Scientist: Our target is a plant superoxide dismutase, an enzyme that clears superoxide, and our binder is a helical miniprotein of 71 residues.

The target sequence is: MSSSSSPVQLELKAPPYPLDALEPYMSQKTLEFHWGKHHRGYVDNLNKQIVGTDLHGLALEEIIVKSYNNGNPLPTFNNAAQAWLSIWNHDFFWSSMKPGGGGRPSGLVLELIEREFGSVEALLNEFKQAALTQFGSGWAWLGYKDGKIVVEKTANAVNPLVADYHPLLTVDVWEHAYYLDYQNRRPDFVSTFIENLLSWDAVSERLEEAIAKAA

The starting binder is: GLSPEEKERAKFVDKQEVINFAKGLIDWDAEHGNTEATEEYKKMLEMLENVDDPEDIYAIYKKILEYEAAQ

Folding the sequences together gives this model.
């Protein structure tokens, strides 16, 4: 129900599954916290920042473009960019997982992995190492660059959208992503993500998108 | 105390990101009538704003997460 004083607001997208669908690997309590409080907090904060500005009612990407102001950033740009990157990263993360995830890739994804890494195991070992060695808070990624699948890691809210690769998969390794279920045991969380949550379907779909975009 | 692994992670903590995290929790709990949680997170935000040592910042971040886990 909209109020008479509230024009269009940025909306928090729900994960593509019920909040208990990733049990027992990621608890409903973790989803309620991480998505329902933390991710929502970025959306709500950005909405508050744009009230009373000419950014109000614009889509998230439009807010970033307008606040960059043709290379003369507005005072809100750094906050808007950080919020946008955080909102985007979390949306991407939720759709990087699925109930009954893990398993093995197939099709073109498998072909590229075997070509570039020799085996799925070798790729996943490299991905796991990126996640474990992202010292501090951040993200690990699979990406697509120059016809190849690559492994990357980024700190804080940084993501590859302005980089020279297309993201295919991410895992959030900020402590709040896993602490409620795994405490300080990031290796257990990352192993569980790889084995039980990772959506190879999402990777395949995103690879098709990346190839189409390059055409 | 922080474990050796946590001390290494603390070196890379971003104070403003932890502040933003705490503020988001405060706003959510206040809007949902969770008065006790709101006040506890406000106390931790005040502590956070008065420290600059990365290990102290990380310890407060961990304390926030421990409180949330106990809810």
């Amino acid at each position: 129900m909209s109020s008479s004083s509230s024009p269009v607001q940025l909306e928090l997208k729900a994960p593509p599954y019920p909040l208990d669908a990733l049990e027992p690997y990621m608890s409903q309590k973790t989803l309620e916290f991480h998505w329902g409080k933390h991710h929502r907090g970025y959306v709500d904060n950005l909405n508050k920042q744009i009230v009373g500005t000419d950014l109000h009612g614009l889509a998230l990407e439009e807010i970033i473009v307008k606040s960059y102001n043709n290379g003369n950033p507005l005072p809100t740009f750094n906050n808007a960019a950080q919020a946008w990157l955080s909102i985007w990263n979390h949306d991407f993360f939720w759709s990087s997982m699925k109930p009954g995830g893990g398993g093995r890739p197939s099709g073109l994804v498998l072909e590229l992995i075997e070509r570039e890494f020799g085996s799925v195991e070798a790729l996943l070992n490299e991905f796991k190492q990126a996640a474990l060695t992202q010292f501090g808070s951040g993200w690990a990624w699979l990406g697509y660059k120059d016809g190849k699948i690559v492994v990357e890691k980024t700190a804080n809210a940084v993501n590859p959208l302005v980089a020279d690769y297309h993201p295919l998969l991410t895992v959030d390794v900020w402590e709040h992503a896993y602490y409620l279920d795994y405490q300080n045991r990031r290796p257990d969380f990352v192993s569980t993500f790889i084995e039980n949550l990772l959506s190879w379907d999402a990777v395949s779909e995103r690879l098709e998108e990346a190839i189409a975009k390059a055409a | 105390g922080l474990s050796p692994e946590e001390k290494e992670r603390a070196k890379f903590v971003d104070k403003q990101e932890v502040i933003n995290f705490a503020k988001g929790l405060i706003d959510w709990d206040a809007e949902h009538g969770n008065t006790e949680a709101t006040e506890e997170y406000k106390k931790m935000l005040e502590m956070l704003e008065n420290v600059d040592d990365p290990e102290d910042i990380y310890a407060i971040y961990k304390k926030i997460l421990e409180y949330e886990a106990a809810q």

Where do they meet?

Colleague: The site spans target helices carrying Phe33, Lys37, His38, Tyr42, Glu175, His176 and Tyr179, and loops carrying Phe135 and Trp174. All the structures and binding effects we discuss are computed, not measured. Each round is compared with the template, the best design so far.

Scientist: If we make p.Ser3Tyr + p.Leu25Tyr + p.Tyr61Phe + p.Glu66Arg in the binder, does binding suffer?

Colleague: Ser3 grazes target Asn184, Leu25 rests on target Phe33 and Lys37, and Tyr61 and Glu66 hydrogen-bond to target His176 and Tyr179, respectively. Yes, predicted binding suffers badly. Tyr3 and Tyr25 both pack, but Phe61 loses the His176 bonds and Arg66 hardly reaches Tyr179. Those lost bonds may matter, though no change is isolated.

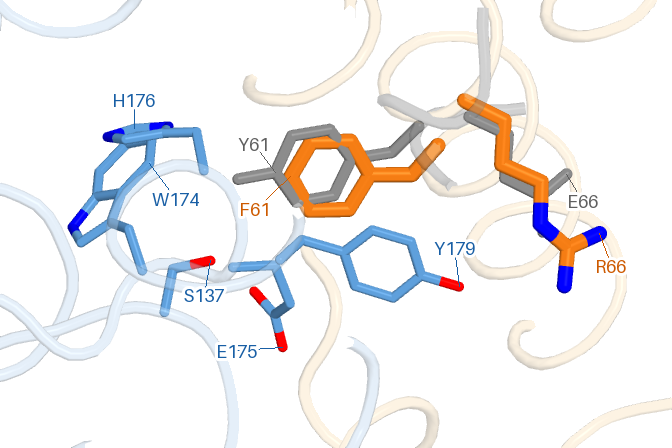
Changes p.Tyr61Phe + p.Glu66Arg, with old side chains gray, new ones orange, and target Ser137, Trp174, Glu175, His176 and Tyr179 blue. Here and below, any dashes link polar atoms that lie close in one sampled model; some don't hold up in repeat predictions, and the text doesn't count them.

Scientist: Is p.Glu68Met an upgrade?

Colleague: Glu68 lies against target Phe33 and forms a salt bridge with target Lys37. No, it is more of a sidegrade in the predictions. Met68 contacts target Phe33 and Leu180, so nonpolar packing may offset the lost bridge. The template keeps Glu68.

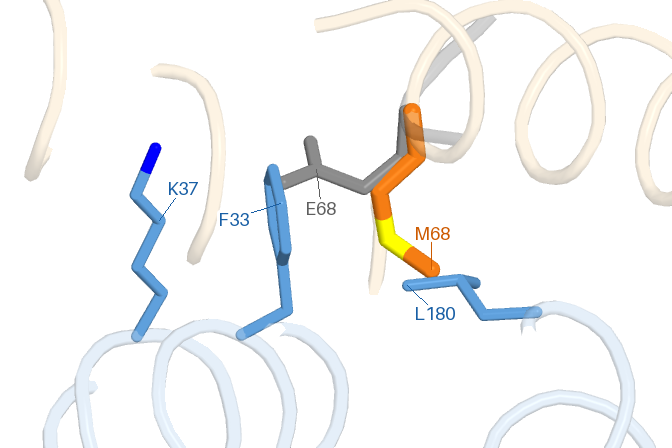
Change p.Glu68Met beside target Phe33, Lys37 and Leu180.

Scientist: I only have budget for variants that improve binding. Does p.Phe12Leu + p.Phe21Met + p.Tyr58Ile + p.Glu68Pro qualify?

Colleague: Phe12 covers target Phe135 and Gly136, and Phe21 sits among target Phe33, His38 and His176. Tyr58 bonds to target Glu175, and Glu68 to target Lys37. It doesn't; predicted binding drops sharply. No reliable pose emerges, perhaps because three aromatic rings vanish while proline strains the binder's fourth helix.

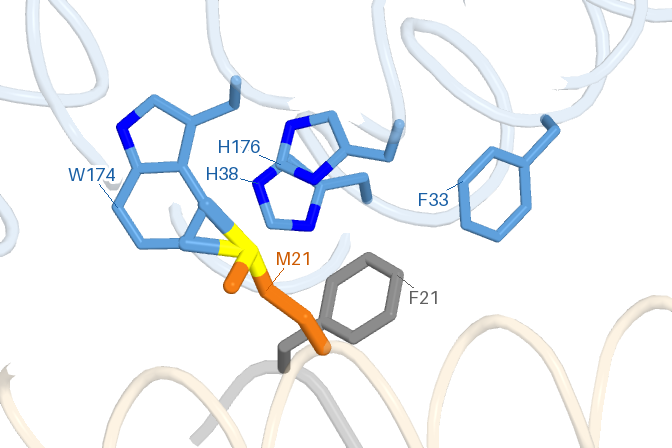
Change p.Phe21Met with target Phe33, His38, Trp174 and His176.

Scientist: Would binding suffer with p.Leu65Phe?

Colleague: Leu65, on the fourth helix, nestles among target Phe33, Glu175, His176 and Tyr179. Yes, modelled binding weakens. Phe65 keeps those neighbours and adds target Leu180, but binder Tyr61 loses its bond to the His176 backbone and binder Glu66 leaves Tyr179. The larger ring probably crowds them.

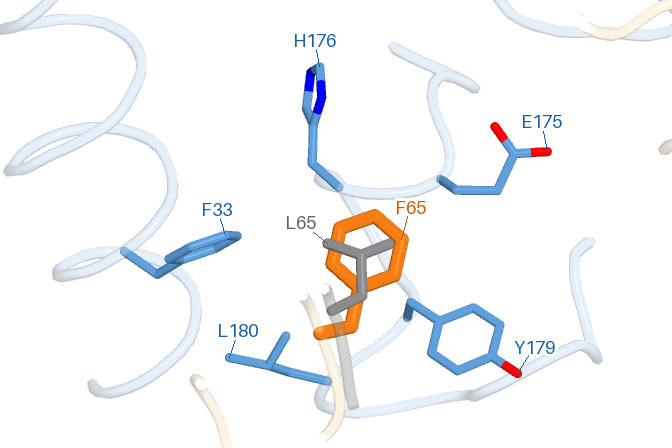
Change p.Leu65Phe among target Phe33, Glu175, His176, Tyr179 and Leu180.

Scientist: Is p.Glu17Asp + p.Glu31Asp + p.Leu65Val an upgrade?

Colleague: Glu17 hydrogen-bonds to target Tyr42 and Gln82, Glu31 lies near the similarly charged target Asp44, and Leu65 fills that same niche. No, a large predicted downgrade. Asp17 loses both bonds, Asp31 has no lasting contact, and Val65 misses target Phe33 and Glu175. The shorter side chains seem to lack reach.

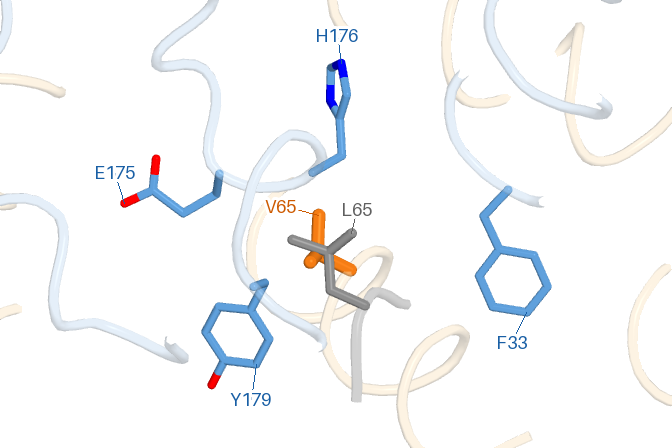
Change p.Leu65Val with target Phe33, Glu175, His176 and Tyr179.

Scientist: Does p.Glu6Leu + p.Leu25Lys + p.Tyr58Phe + p.Glu66Met earn a place in my budget?

Colleague: Glu6 brushes target Asn184, Leu25 meets target Phe33 and Lys37, and Tyr58 and Glu66 bond to target Glu175 and Tyr179. It doesn't; computed binding falls steeply, and the binder's placement is uncertain. Plausibly Lys25 repels Lys37, while two hydrogen-bonding groups also disappear.

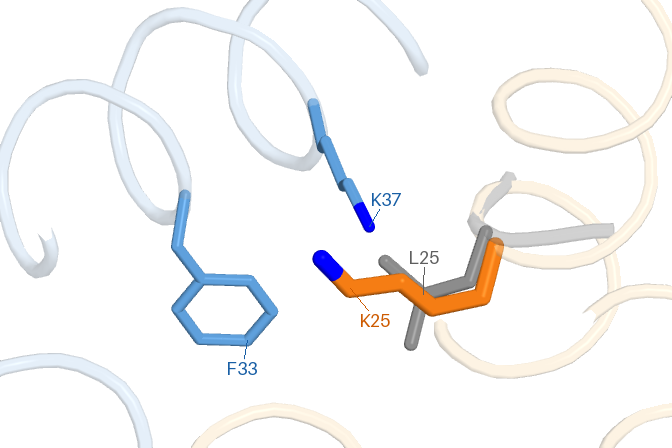
Change p.Leu25Lys, laid onto the template's pose, near target Phe33 and Lys37.

Scientist: If we make p.Phe12Glu alone, does binding suffer?

Colleague: Phe12, on the first helix, lies over the target loop at Phe135 and Gly136. Yes, it is predicted to suffer greatly. Glu12 only skims target Thr133, Gln134 and Phe135. Binder Val13 and Tyr58 pick up Phe135, but apparently cannot replace the ring's nonpolar cover.

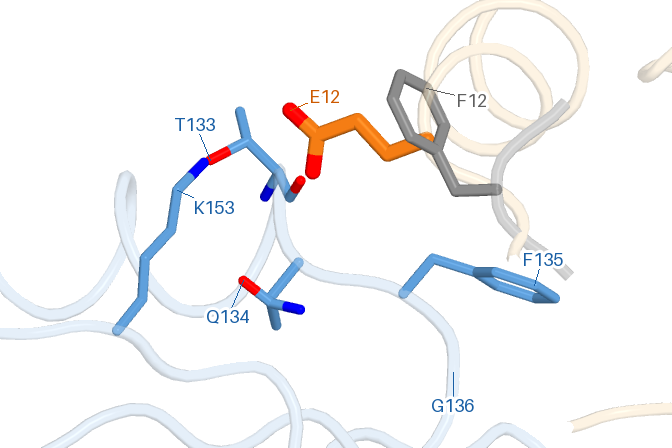
Change p.Phe12Glu beside target Thr133, Gln134, Phe135, Gly136 and Lys153.

Scientist: Is p.Glu8Gln + p.Asn20Phe + p.Gly24Ala an upgrade?

Colleague: Glu8, on the first helix, and Asn20 and Gly24, on the second, have no persistent target contacts. Yes, a predicted upgrade, and it becomes the template. Phe20 packs against target Tyr42, Gln8 brushes target Phe135, and Ala24 just reaches target Lys37 and Gly41. Added aromatic packing and alanine's preference for helices could both contribute.

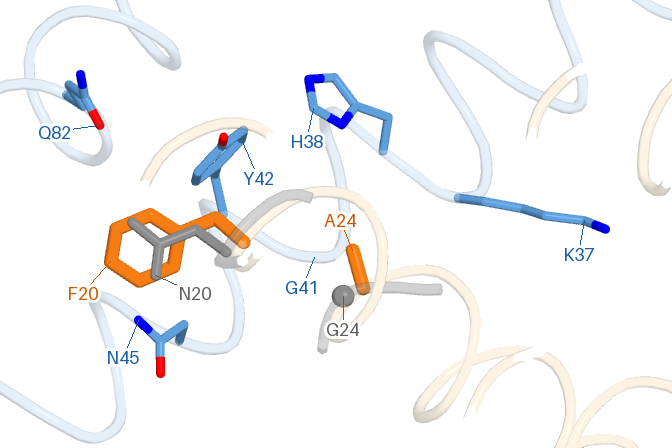
Changes p.Asn20Phe + p.Gly24Ala with target Lys37, His38, Gly41, Tyr42, Asn45 and Gln82.

Scientist: Paying only for improvements, can I include p.Ala24Val + p.Leu25Ile + p.Met44Leu + p.Lys63Ala?

Colleague: Ala24 has those light contacts, Leu25 leans on target Phe33 and Lys37, and Met44 and Lys63 have no steady target partner. You can; predicted binding goes up, and all four carry forward. Val24 meets target His38, Gly41 and Tyr42, and Ile25 adds His38, while Leu44 and Ala63 stay unengaged. The branched pair at 24 and 25 may fill the space better, though their share is not isolated.

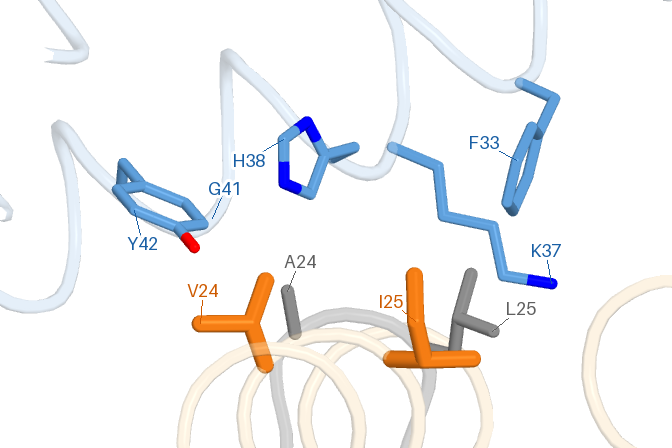
Changes p.Ala24Val + p.Leu25Ile against target Phe33, Lys37, His38, Gly41 and Tyr42.

Scientist: Would p.Asp27Pro make binding suffer?

Colleague: Asp27, in the second helix, only grazes target Lys48. No, predicted binding actually improves, and this becomes the template. Pro27 makes no stable target contact. Binder Glu17 gains packing with target Asn156, while binder Trp28 and Ala69 each lose a contact. The contacts don't explain this gain.

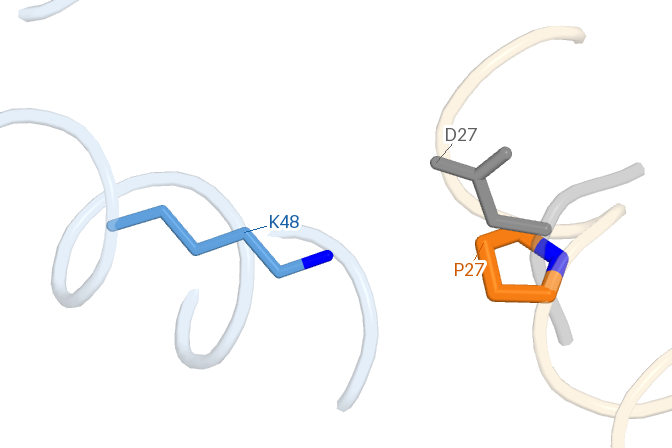
Change p.Asp27Pro near target Lys48.

Scientist: Is p.Asp14Tyr + p.Glu66Ile + p.Ala69Glu an upgrade?

Colleague: Asp14, in a loop, skims target Asn156, Glu66 bonds to target Tyr179, and Ala69's backbone bonds to target Lys29. No, a steep computed downgrade. Tyr14 and Glu69 gain hydrogen bonds to target Glu175 and Gln183, but Ile66 only packs. The pose shifts and the binder's first helix loses contacts with target Phe135 and Asn184, which may outweigh the additions.

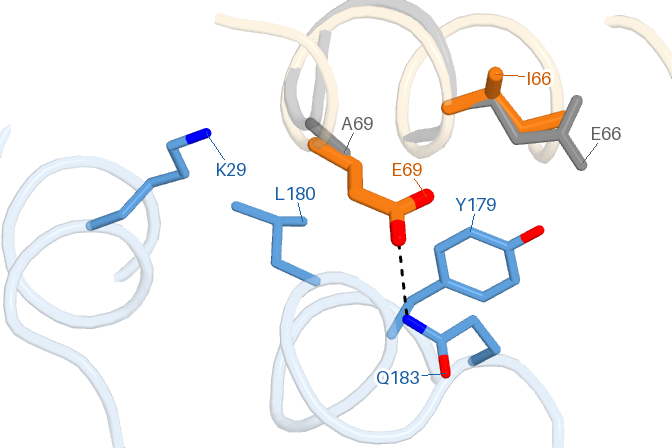
Changes p.Glu66Ile + p.Ala69Glu with target Lys29, Tyr179, Leu180 and Gln183.

Scientist: Does p.Glu6Gln + p.Glu17Asp + p.Tyr58Glu + p.Glu68Gln qualify for the budget?

Colleague: In this template Glu6 contacts target Asn184, and Glu17 target Asn156 and Trp174. Tyr58 bonds to target Glu175, and Glu68 pairs with target Lys37. It doesn't; expected binding is far lower, with no dependable pose. Repulsion between Glu58 and Glu175 is one possible cause.

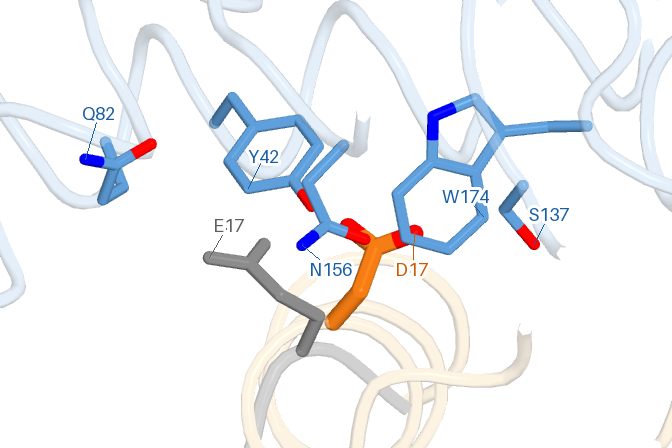
Change p.Glu17Asp, laid onto the template's pose, with target Tyr42, Gln82, Ser137, Asn156 and Trp174.

Scientist: If we make p.Asp29Tyr, does binding suffer?

Colleague: Asp29, on the second helix, forms a salt bridge with target Lys37. No, it holds steady in the predictions. Tyr29 hydrogen-bonds to that lysine and lies along it, apparently a fair trade. The template keeps Asp29.

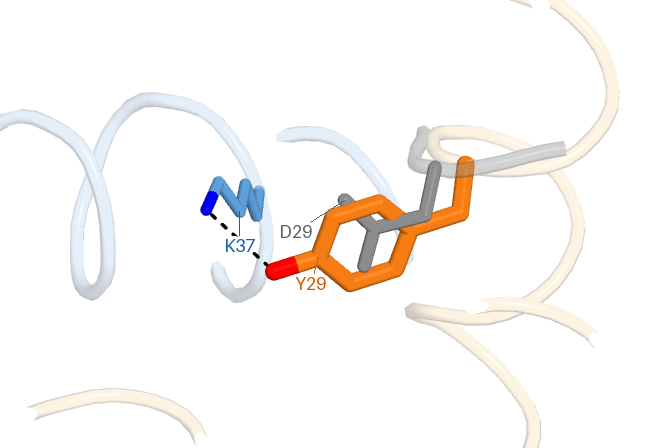
Change p.Asp29Tyr beside target Lys37.

Scientist: Is p.Asp29Leu an upgrade?

Colleague: It replaces the same partner of target Lys37. No, a large predicted downgrade. The binder adopts a different pose, with Leu29 just brushing target Tyr179. Aspartate and tyrosine both offer Lys37 a polar bond and leucine cannot, suggesting that this bond helps position the binder.

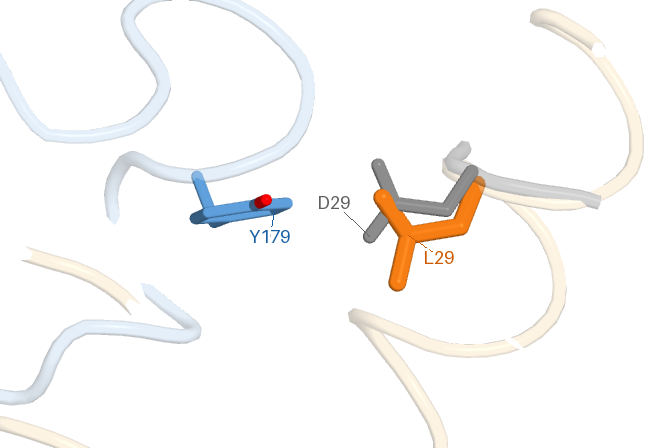
Change p.Asp29Leu near target Tyr179, with the old binder laid onto the new pose.

Scientist: Does p.Val24His + p.Tyr58Phe + p.Ala69Tyr make my budget's cut?

Colleague: Val24 rests on target Gly41 and Tyr42, Tyr58 bonds to target Glu175, and Ala69's backbone to target Lys29. It doesn't; modelled binding goes far down. His24 bonds to target Asn45 but leaves Gly41, Tyr69 adds packing, and Phe58 loses its hydrogen bond. Binder Phe21 also parts from target Phe33, so extra bulk may spoil the fit alongside the missing hydroxyl.

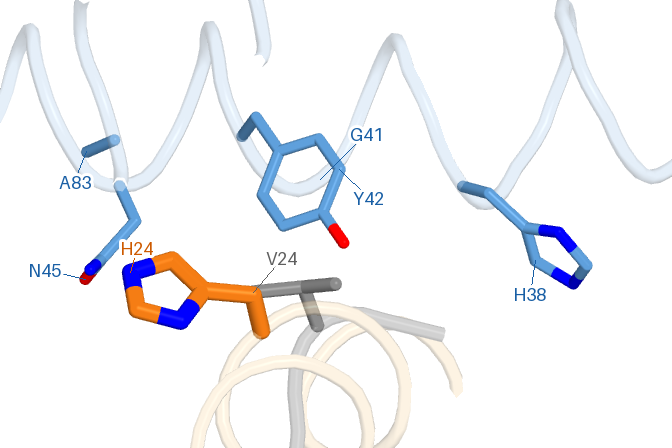
Change p.Val24His among target His38, Gly41, Tyr42, Asn45 and Ala83.

Scientist: Would binding suffer with p.Ile25Pro + p.Asp29Phe + p.Ala69Pro?

Colleague: Ile25 contacts target Phe33, Lys37 and His38, Asp29 pairs with that lysine, and Ala69's backbone bonds to target Lys29. Yes, predicted binding suffers severely, and no trustworthy pose remains. The prolines may distort two contact helices, and Phe29 cannot hydrogen-bond to Lys37 as tyrosine can.

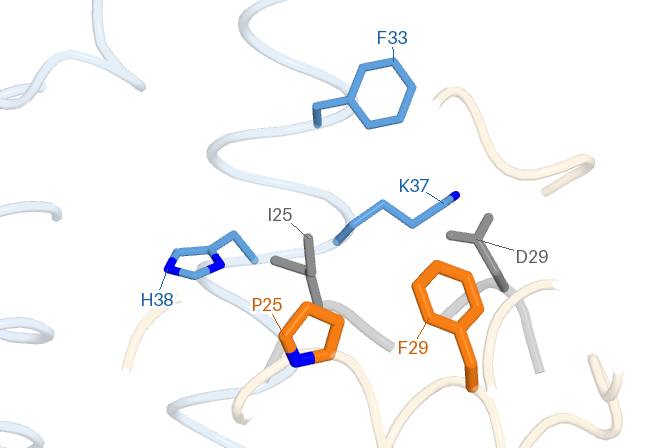
Changes p.Ile25Pro + p.Asp29Phe with target Phe33, Lys37 and His38.

Scientist: Which design is best overall?

Colleague: The template from round ten, predicted to bind far better than the start. It carries p.Glu8Gln + p.Asn20Phe + p.Gly24Val + p.Leu25Ile + p.Asp27Pro + p.Met44Leu + p.Lys63Ala.

Its sequence is: GLSPEEKQRAKFVDKQEVIFFAKVIIPWDAEHGNTEATEEYKKLLEMLENVDDPEDIYAIYKAILEYEAAQ

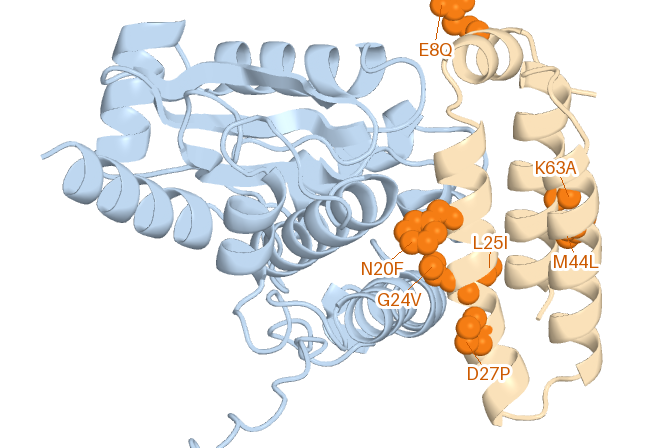
The final complex, with the target pale blue, the binder pale orange, and side chains that differ from the start as orange spheres.

Scientist: So what does this target want from a binder?

Colleague: The predictions favor a nonpolar face on the binder's second helix, with aromatic Phe20 and Phe21 and branched Val24 and Ile25 covering the target from Phe33 to Tyr42, though that evidence comes from grouped changes. Single changes support binder Phe12 against target Phe135, and leucine over phenylalanine at binder position 65.

Around that core, they favor polar partners: aspartate or tyrosine at binder position 29 for target Lys37 and, less certainly, binder Tyr58, Tyr61 and Glu66 for target Glu175, His176 and Tyr179. Binder position 68 accepts glutamate or methionine.

They disfavor an acid at binder position 12, leucine at 29, and combinations that strip away those hydrogen bonds. Proline is favored at 27, which has no steady target contact, but every variant placing it at a contact position is predicted to bind far worse.